# A minibinder for bacterial peptidase M15A

A histidine sits between two cysteines in a loop of the bacterial peptidase M15A, offering a partner both a ring to lean against and backbone groups for hydrogen bonding. This loop is part of the site faced by an 88-residue helical minibinder. All structures and binding outcomes described here come from computation, not measurement.

Target sequence: MFGFGKLDWSDYPNFSADEFACSHCGKNKIKKELLDKLQELRTYLDFSFVISSGYRCSEHPAEIKKNTSGTHTQGIAVDILCRGDKAYKIITNAGDYGFTGIGVKQKGNDRFIHLDIASLSNGKVRPTVWSY

Starting binder: QEEEELEELEEFFKELLGYSPEEWRALVRFLVKHAEDEELWEANAYTYEMALEETGDERLAHKIMKVVDKFKGYTEKRRAFVRYLRRQ

Predicted complex (target, then binder):
């Protein structure tokens, strides 16, 4: 409940570190600020979040072609597998919980919502919504 | 080409990401069974949902999805890995 600057996974009853680890390198550099906000949103919405991506190293396939450091590489983003009413609830509530970037992929067989807490200090113009 | 690289990939998941022997065996069976389904290798949500439906195990389904995610964009490595797993 306190833990400024120190990430203690026992503070996050609905998440574990392995869910956020980079699939490419195995490291997890997810930021405490992201987890704090994500846990509050998860608690409010009261359904399981399936995390497909959290931290991504700079050599991750999704990151290697980017000109600038991505929000996943900065440890301030998460992709949540969801569709239908769950995606709707996440999108319509995320801003109230401090999420500033919302990426929407809601067609086909790979539906997810990207959430991040970026600002200009992270090289991103926020708030914003985009689609994949 | 090298079997050593494929053994290192298996060790990556088992040692660094903490997949148990039981989880690894179930994952191998799943991937070998569904290896020819191209959507499995292209769509994380599809893979997660299929794995969850088949295994009934959310943690295992998530782990299967993470293995698939590592091979996105690396079709040759994916194929080599599947051949390696089949030799199990």
């Amino acid at each position: 409940m306190f833990g400024f600057g120190k990430l203690d996974w026992s503070d996050y009853p609905n998440f574990s570190a392995d869910e956020f680890a980079c699939s490419h390198c195995g490291k997890n550099k997810i930021k405490k600020e992201l987890l704090d906000k994500l846990q509050e949103l998860r608690t409010y919405l009261d359904f399981s979040f399936v995390i497909s991506s959290g931290y991504r190293c700079s050599e991750h396939p999704a990151e290697i072609k980017k000109n600038t450091s991505g929000t996943h590489t900065q440890g301030i983003a998460v992709d949540i597998l969801c569709r239908g009413d769950k995606a709707y609830k996440i999108i319509t509530n995320a801003g109230d919980y401090g999420f500033t970037g919302i990426g929407v992929k809601q067609k086909g067989n790979d539906r997810f919502i990207h959430l991040d807490i970026a600002s200009l200090s992270n090289g991103k113009v926020r708030p914003t919504v985009w689609s994949y | 080409q090298e079997e050593e690289e494929l053994e290192e990939l298996e060790e990556f998941f088992k040692e660094l990401l903490g997949y148990s022997p039981e989880e690894w065996r179930a994952l191998v069976r799943f991937l070998v069974k569904h290896a020819e389904d191209e959507e499995l290798w292209e769509a994380n949500a599809y893979t997660y949902e299929m794995a969850l439906e088949e295994t009934g195990d959310e943690r295992l389904a998530h782990k299967i999805m993470k293995v698939v995610d590592k091979f996105k964009g690396y079709t040759e490595k994916r194929r080599a890995f599947v051949r390696y797993l089949r030799r199990q």

Each trial is compared with the parent sequence, the best design up to that point.

## Trial 1: K66S + K70I

K66S + K70I, both in binder helix 5, is predicted to weaken binding severely. Lys66 and Lys70 hydrogen-bond to the backbone of target Ala21 and His24, respectively, whereas the variant cannot be placed reliably. Serine is short and isoleucine has no polar side-chain group, but their effects cannot be separated.

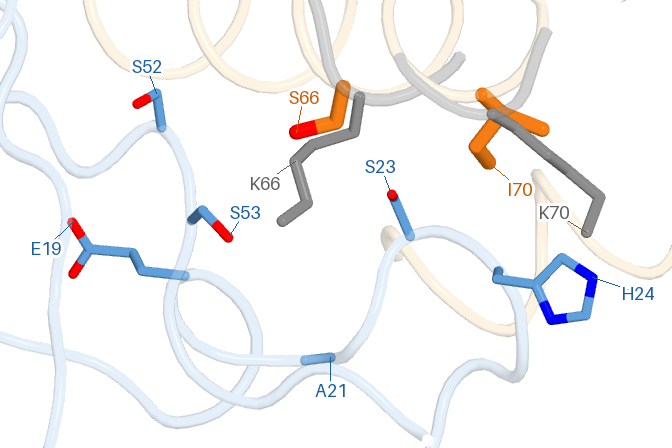
K66S + K70I near target Ala21 and His24, with old side chains in gray, new ones in orange and target residues in blue. Each close-up shows one of several predicted models, with close polar atoms joined by dashes; the discussion ignores those that don't recur across predictions.

## Trial 2: L17P

L17P, in helix 1, leaves predicted binding about the same. Leu17 only grazes target Ala21 and Gly26. Proline rests against target Asp18, while binder Phe12 loses contact with target Cys25 and Gly26, so gain and loss may cancel. The parent sequence stays.

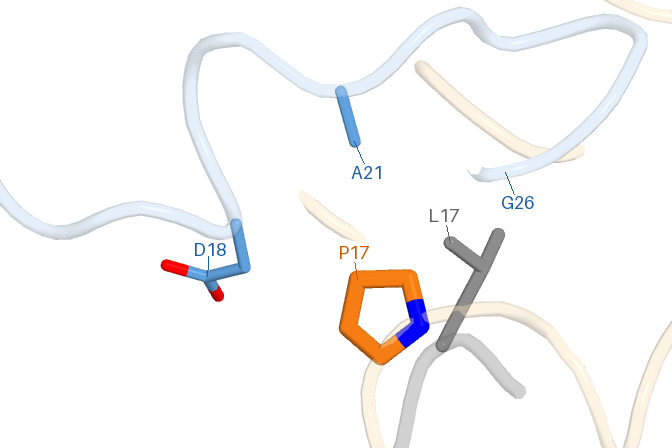
L17P beside target Asp18, Ala21 and Gly26.

## Trial 3: E49W

E49W, in helix 4, outperforms the parent sequence in silico and is carried forward. Glu49 scarcely reaches target Arg83, and tryptophan merely brushes target Val50. Such faint contacts do not explain the gain.

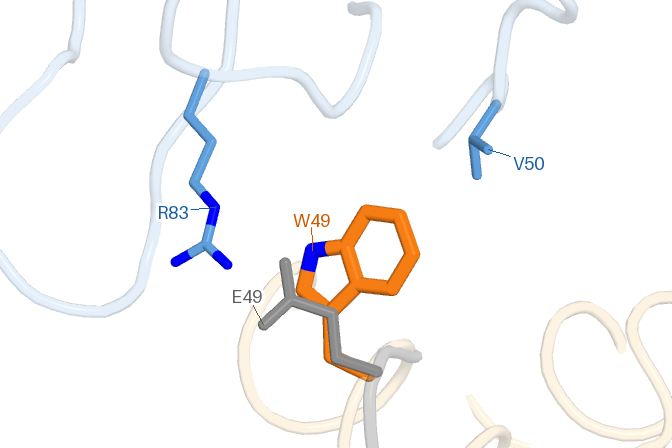
E49W with target Val50 and Arg83.

## Trial 4: H62F

H62F, in helix 5, gives a poorer predicted binder and is set aside. Both rings lie against target Glu19, but phenylalanine cannot make histidine's hydrogen bond to the target Ile51 backbone. Binder Ala45 also trades target Leu81 for Arg111. Either change may contribute in this setting.

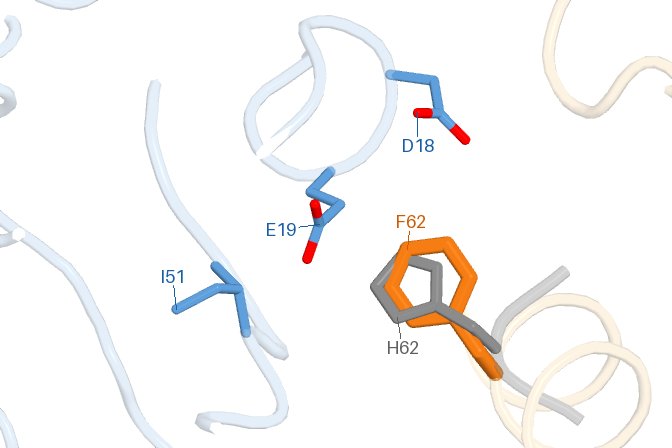
H62F near target Asp18, Glu19 and Ile51.

## Trial 5: Y46H + K66R

With Y46H + K66R, in helices 4 and 5, predicted binding is essentially unchanged. His46 still touches target Asn109, but its backbone hydrogen bond moves from that residue to Asp110. Arg66 exchanges lysine's bond to target Ala21 for a salt bridge with Asp18.

The binder shifts, bringing its Trp49 onto target Leu81, Cys82 and Arg83, while its Phe12, Leu16 and Glu39 lose contacts. This apparently even exchange is not kept.

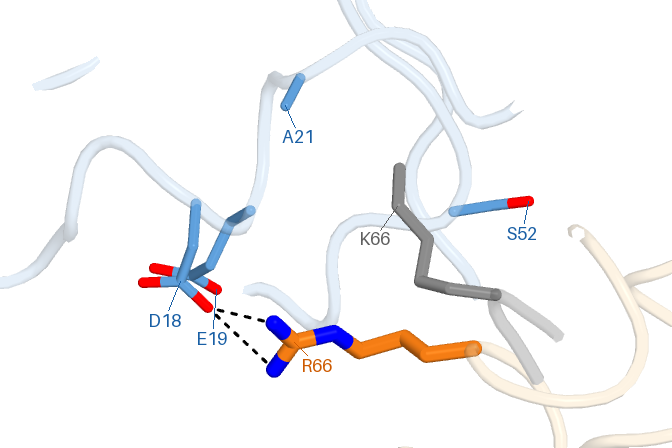
K66R among target Asp18, Glu19, Ala21 and Ser52.

## Trial 6: M65W + K72P

M65W + K72P, in helix 5 and the following loop, is expected to reduce affinity sharply. Met65 lies against target Ser52 and Lys72 skims target Pro61, but the variant has no dependable bound arrangement. Tryptophan may be too bulky, or proline may distort the loop.

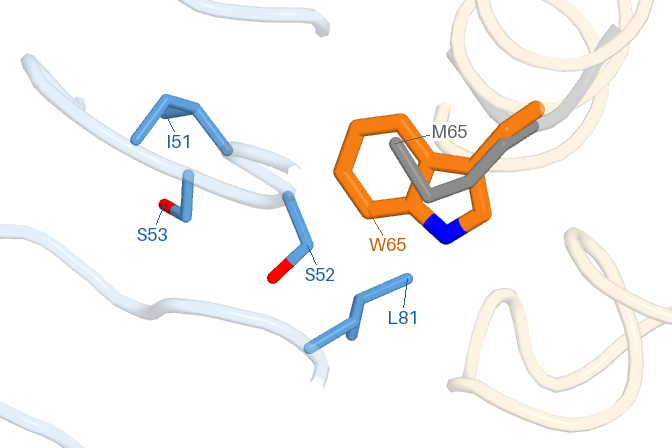
M65W laid onto the earlier design's pose, near target Ile51, Ser52, Ser53 and Leu81.

## Trial 7: K70Y

K70Y, in helix 5, performs on a par with the parent sequence in silico and is not adopted. Lysine's hydrogen bond to the target His24 backbone gives way to tyrosine resting against that residue, joined by binder Tyr74. Aromatic contact seems to compensate for the bond.

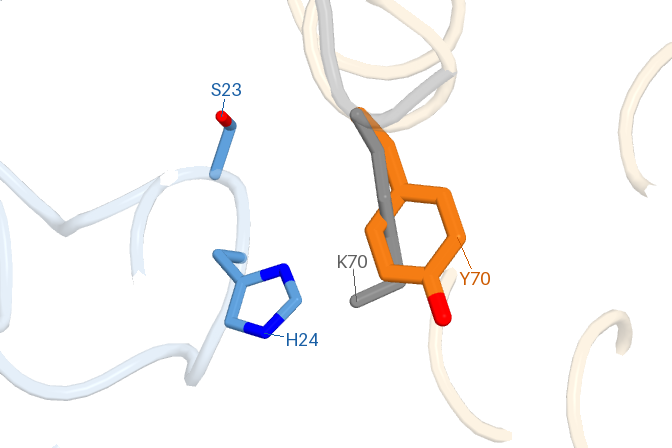
K70Y beside target Ser23 and His24.

## Trial 8: A45M + H62T

The pair A45M + H62T, in helices 4 and 5, underperforms by a wide margin in silico. Met45 keeps alanine's contacts with target Leu81 and Asp110 and adds Cys82, Arg83 and Arg111. Thr62 loses histidine's contact with target Glu19 and its bond to Ile51.

Binder Tyr46, Lys66 and Asp69 also lose interactions. Crowding at 45 or the missing ring at 62 could be responsible.

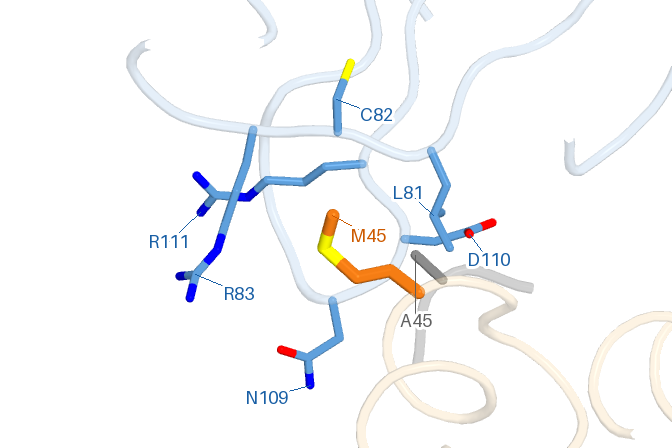
A45M among target Leu81, Cys82, Arg83, Asp110 and Arg111.

## Trial 9: A43G + A45S

A43G + A45S, just before and within helix 4, is predicted to diminish binding. Without alanine's methyl group, Gly43 hardly meets target Asp110. Ser45 gains a hydrogen bond to the target Asn109 backbone and contact with Arg111, but leaves Leu81. The new bond may not repay the lost nonpolar contact, although neither replacement is tested alone.

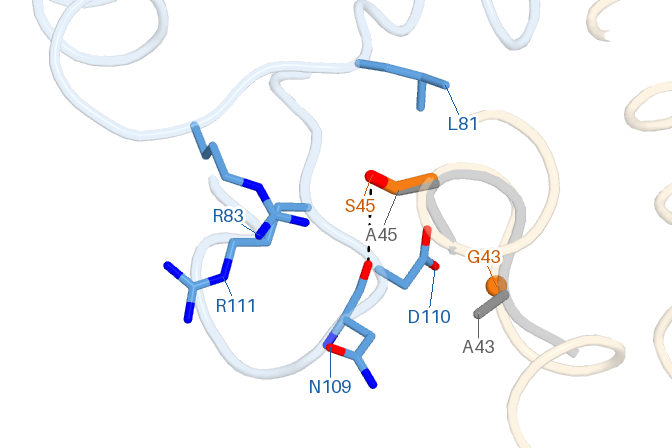
A43G + A45S near target Leu81, Asn109, Asp110 and Arg111.

## Trial 10: W49F

W49F, in helix 4, is a poorer predicted binder than the parent sequence. The smaller ring gives up tryptophan's glancing touch on target Val50 and finds no lasting partner. So marginal a contact is a thin explanation for the decline. Trp49 stays.

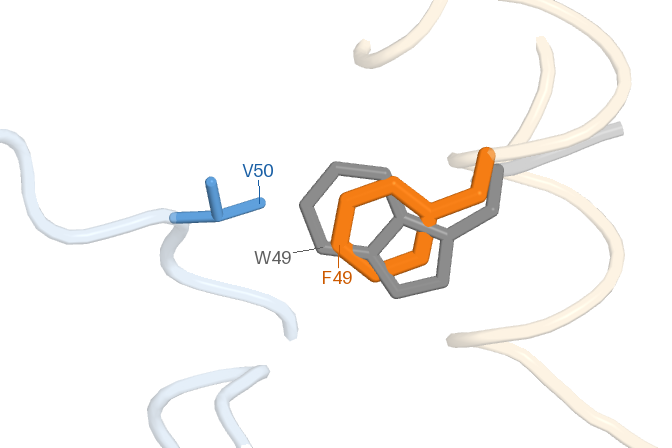
W49F near target Val50.

## Trial 11: E39D + K70Y

E39D + K70Y, in helices 3 and 5, is predicted to strengthen binding and becomes the parent sequence. The shorter Asp39 preserves glutamate's hydrogen bond to target Asn109 with less surface contact. Tyr70 again replaces lysine's backbone bond, gathering with binder Tyr74 against target His24.

K70Y alone was neutral on the same parent, so the gain probably comes from Asp39 or from the combination. A shorter side chain may give up less freedom in forming the same bond.

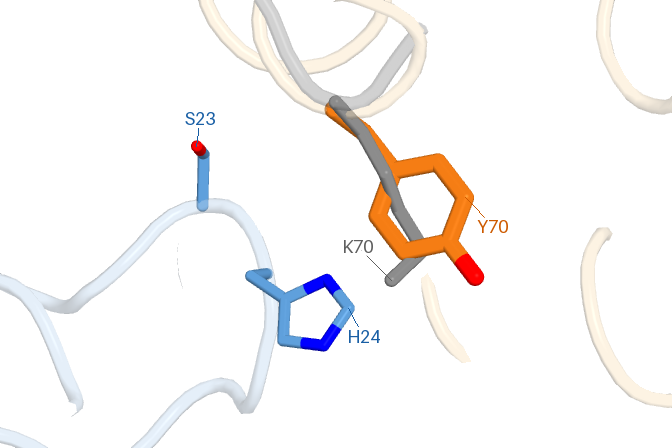
K70Y with target Ser23 and His24.

## Trial 12: Y48H

Y48H, in helix 4, is expected to reduce affinity. Histidine still meets target Val50 and Leu81, but its smaller, more polar ring probably suits these hydrophobic residues less well. Binder Asp39 also loses its bond to target Asn109, while binder Lys66 gains one to the target Ser52 backbone. Tyr48 is retained.

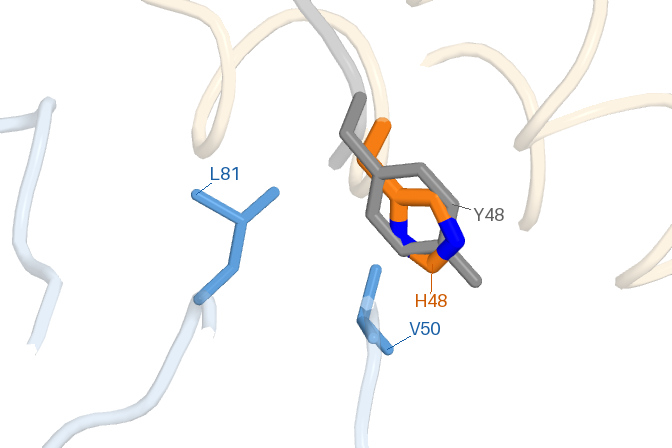
Y48H against target Val50 and Leu81.

## Trial 13: H62F

H62F, now made in helix 5 alongside Asp39 and Tyr70, is predicted to boost binding and is carried forward. The bond to target Ile51 again disappears, but here the ring covers target Asp18 as well as Glu19. Binder Lys66 moves its backbone partner from target Ala21 to Ser52.

The broader ring contact and the resettled lysine, neither seen in trial 4, may explain the reversal. The value of a replacement depends on the sequence around it.

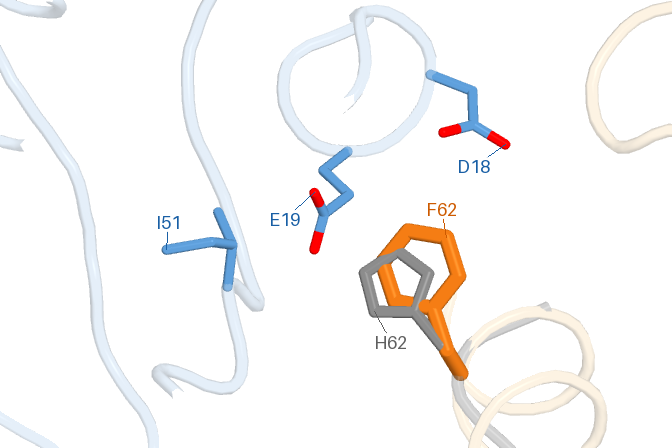
H62F alongside target Asp18, Glu19 and Ile51.

## Trial 14: W49E

Restoring the original helix 4 residue with W49E makes no clear difference in silico. Trp49 has no persistent target contact in this parent, whereas glutamate forms a salt bridge with target Arg83. That bridge may offset whatever tryptophan contributes indirectly. Trp49 remains.

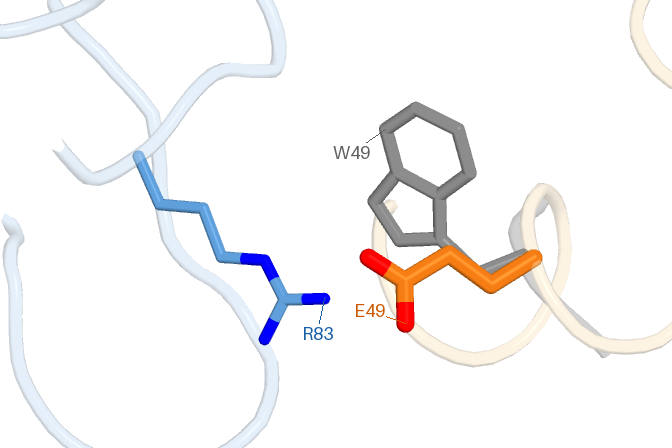
W49E near target Arg83.

## Trial 15: Y48I

Y48I, in helix 4, is a far poorer predicted binder. Isoleucine only just reaches target Val50 and Leu81, which tyrosine covers, and binder Asp39 loses its bond to target Asn109. Hydrophobicity alone appears insufficient without the reach and flat face of a ring.

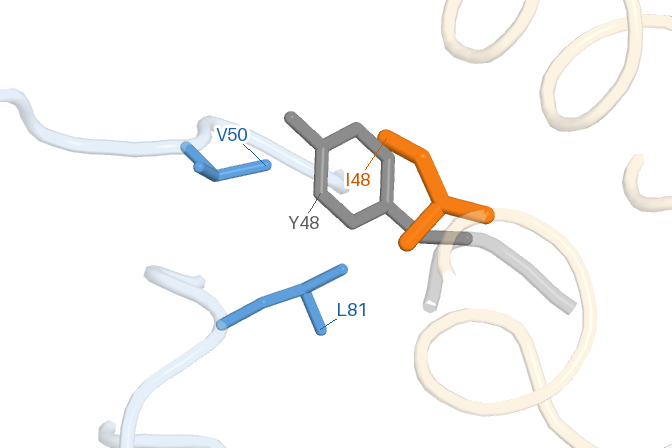
Y48I facing target Val50 and Leu81.

## Trial 16: Y48Q

Y48Q, at the same position, is predicted to weaken binding greatly. Tyrosine's contact with target Val50 and Leu81 gives way to a complex too uncertain to interpret. A flexible, polar amide is presumably a poor match for this patch, consistent with the preference for a large ring.

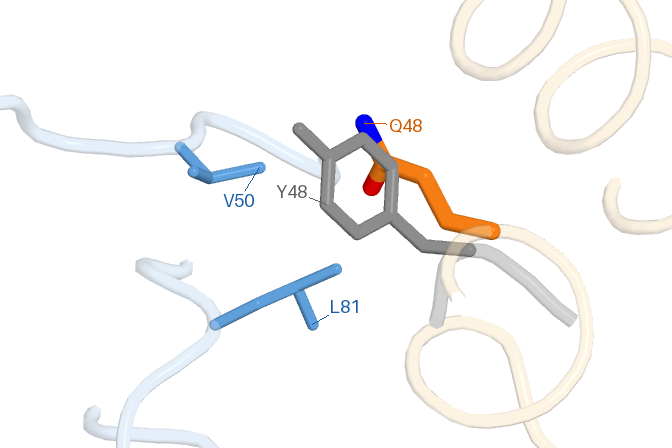
Y48Q near target Val50 and Leu81.

## Trial 17: K66E

K66E, in helix 5, underperforms heavily in silico. Lysine hydrogen-bonds to the target Ser52 backbone, while glutamate only skirts target Ala21, Ser23, Ile51 and Ser52. A carboxylate cannot donate to a backbone carbonyl, and the nearby acidic target residues Asp18 and Glu19 may repel it.

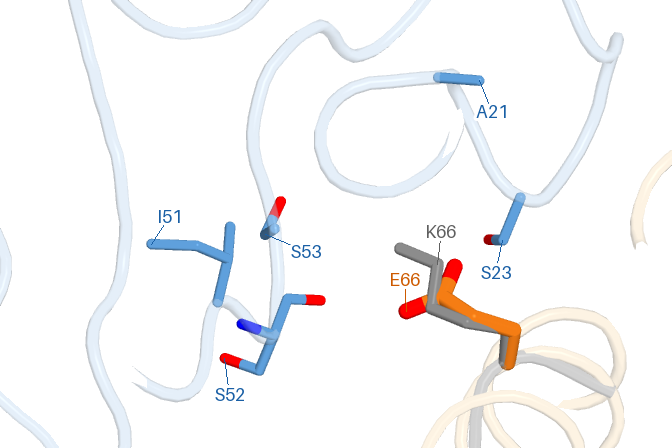
K66E among target Ala21, Ser23, Ile51 and Ser52.

## Trial 18: N44H

N44H, at the start of helix 4, is expected to reduce affinity substantially. The backbone hydrogen bond to target Asp110 survives and histidine adds contact with target Ser52, so the contacts do not account for the loss. Asparagine often caps the start of a helix, and histidine may do this less well. The parent sequence stands.

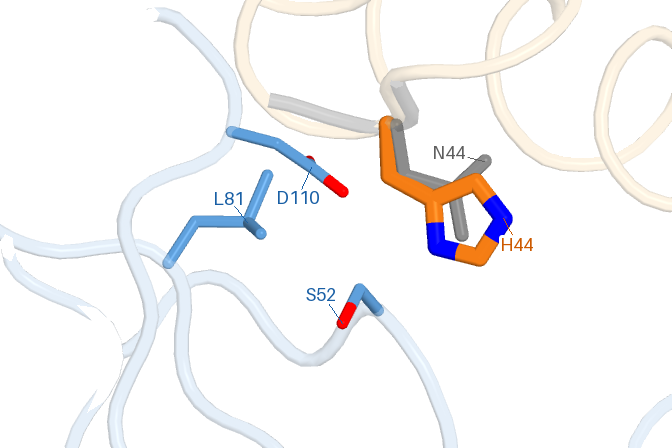
N44H near target Ser52, Leu81 and Asp110.

## What the target asks of a binder

The best design comes from trial 13 and carries E39D + E49W + H62F + K70Y. It is a far better predicted binder than the starting design, and its interface is modelled with confidence.

Final binder: QEEEELEELEEFFKELLGYSPEEWRALVRFLVKHAEDEDLWEANAYTYWMALEETGDERLAFKIMKVVDYFKGYTEKRRAFVRYLRRQ

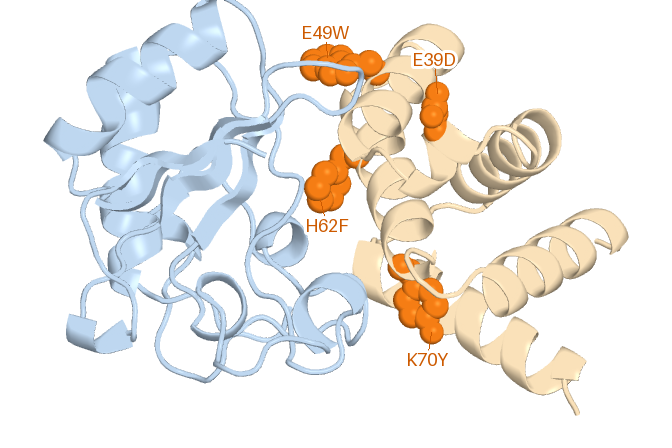
The final complex, with the target in pale blue, the binder in pale orange and side chains that differ from the start as orange spheres.

Around binder helix 4, the predictions favor a large aromatic ring, Tyr48, over target Val50 and Leu81. They also favor retaining Ala43, Asn44 and Ala45, where the binder backbone from 44 to 46 bonds to target Asn109 and Asp110. Binder Asp39 adds a further bond to target Asn109.

Along helix 5, they favor a positively charged hydrogen-bond donor at 66, with Tyr70 and the nearby Tyr74 against target His24. Phe62 over target Asp18 and Glu19 is preferred only once Asp39 and Tyr70 are present. Binder Arg59, Met65 and Asp69 meet target Asp18, Ser52 and Ser23, respectively, though none is tested alone. Position 49 is peripheral, accepting tryptophan or glutamate in the final background.

The predictions argue against smaller or non-aromatic side chains at 48, an acid at 66 and histidine at 44. They also caution against judging a replacement by the contacts it adds, since several variants gain contacts while their predicted binding falls.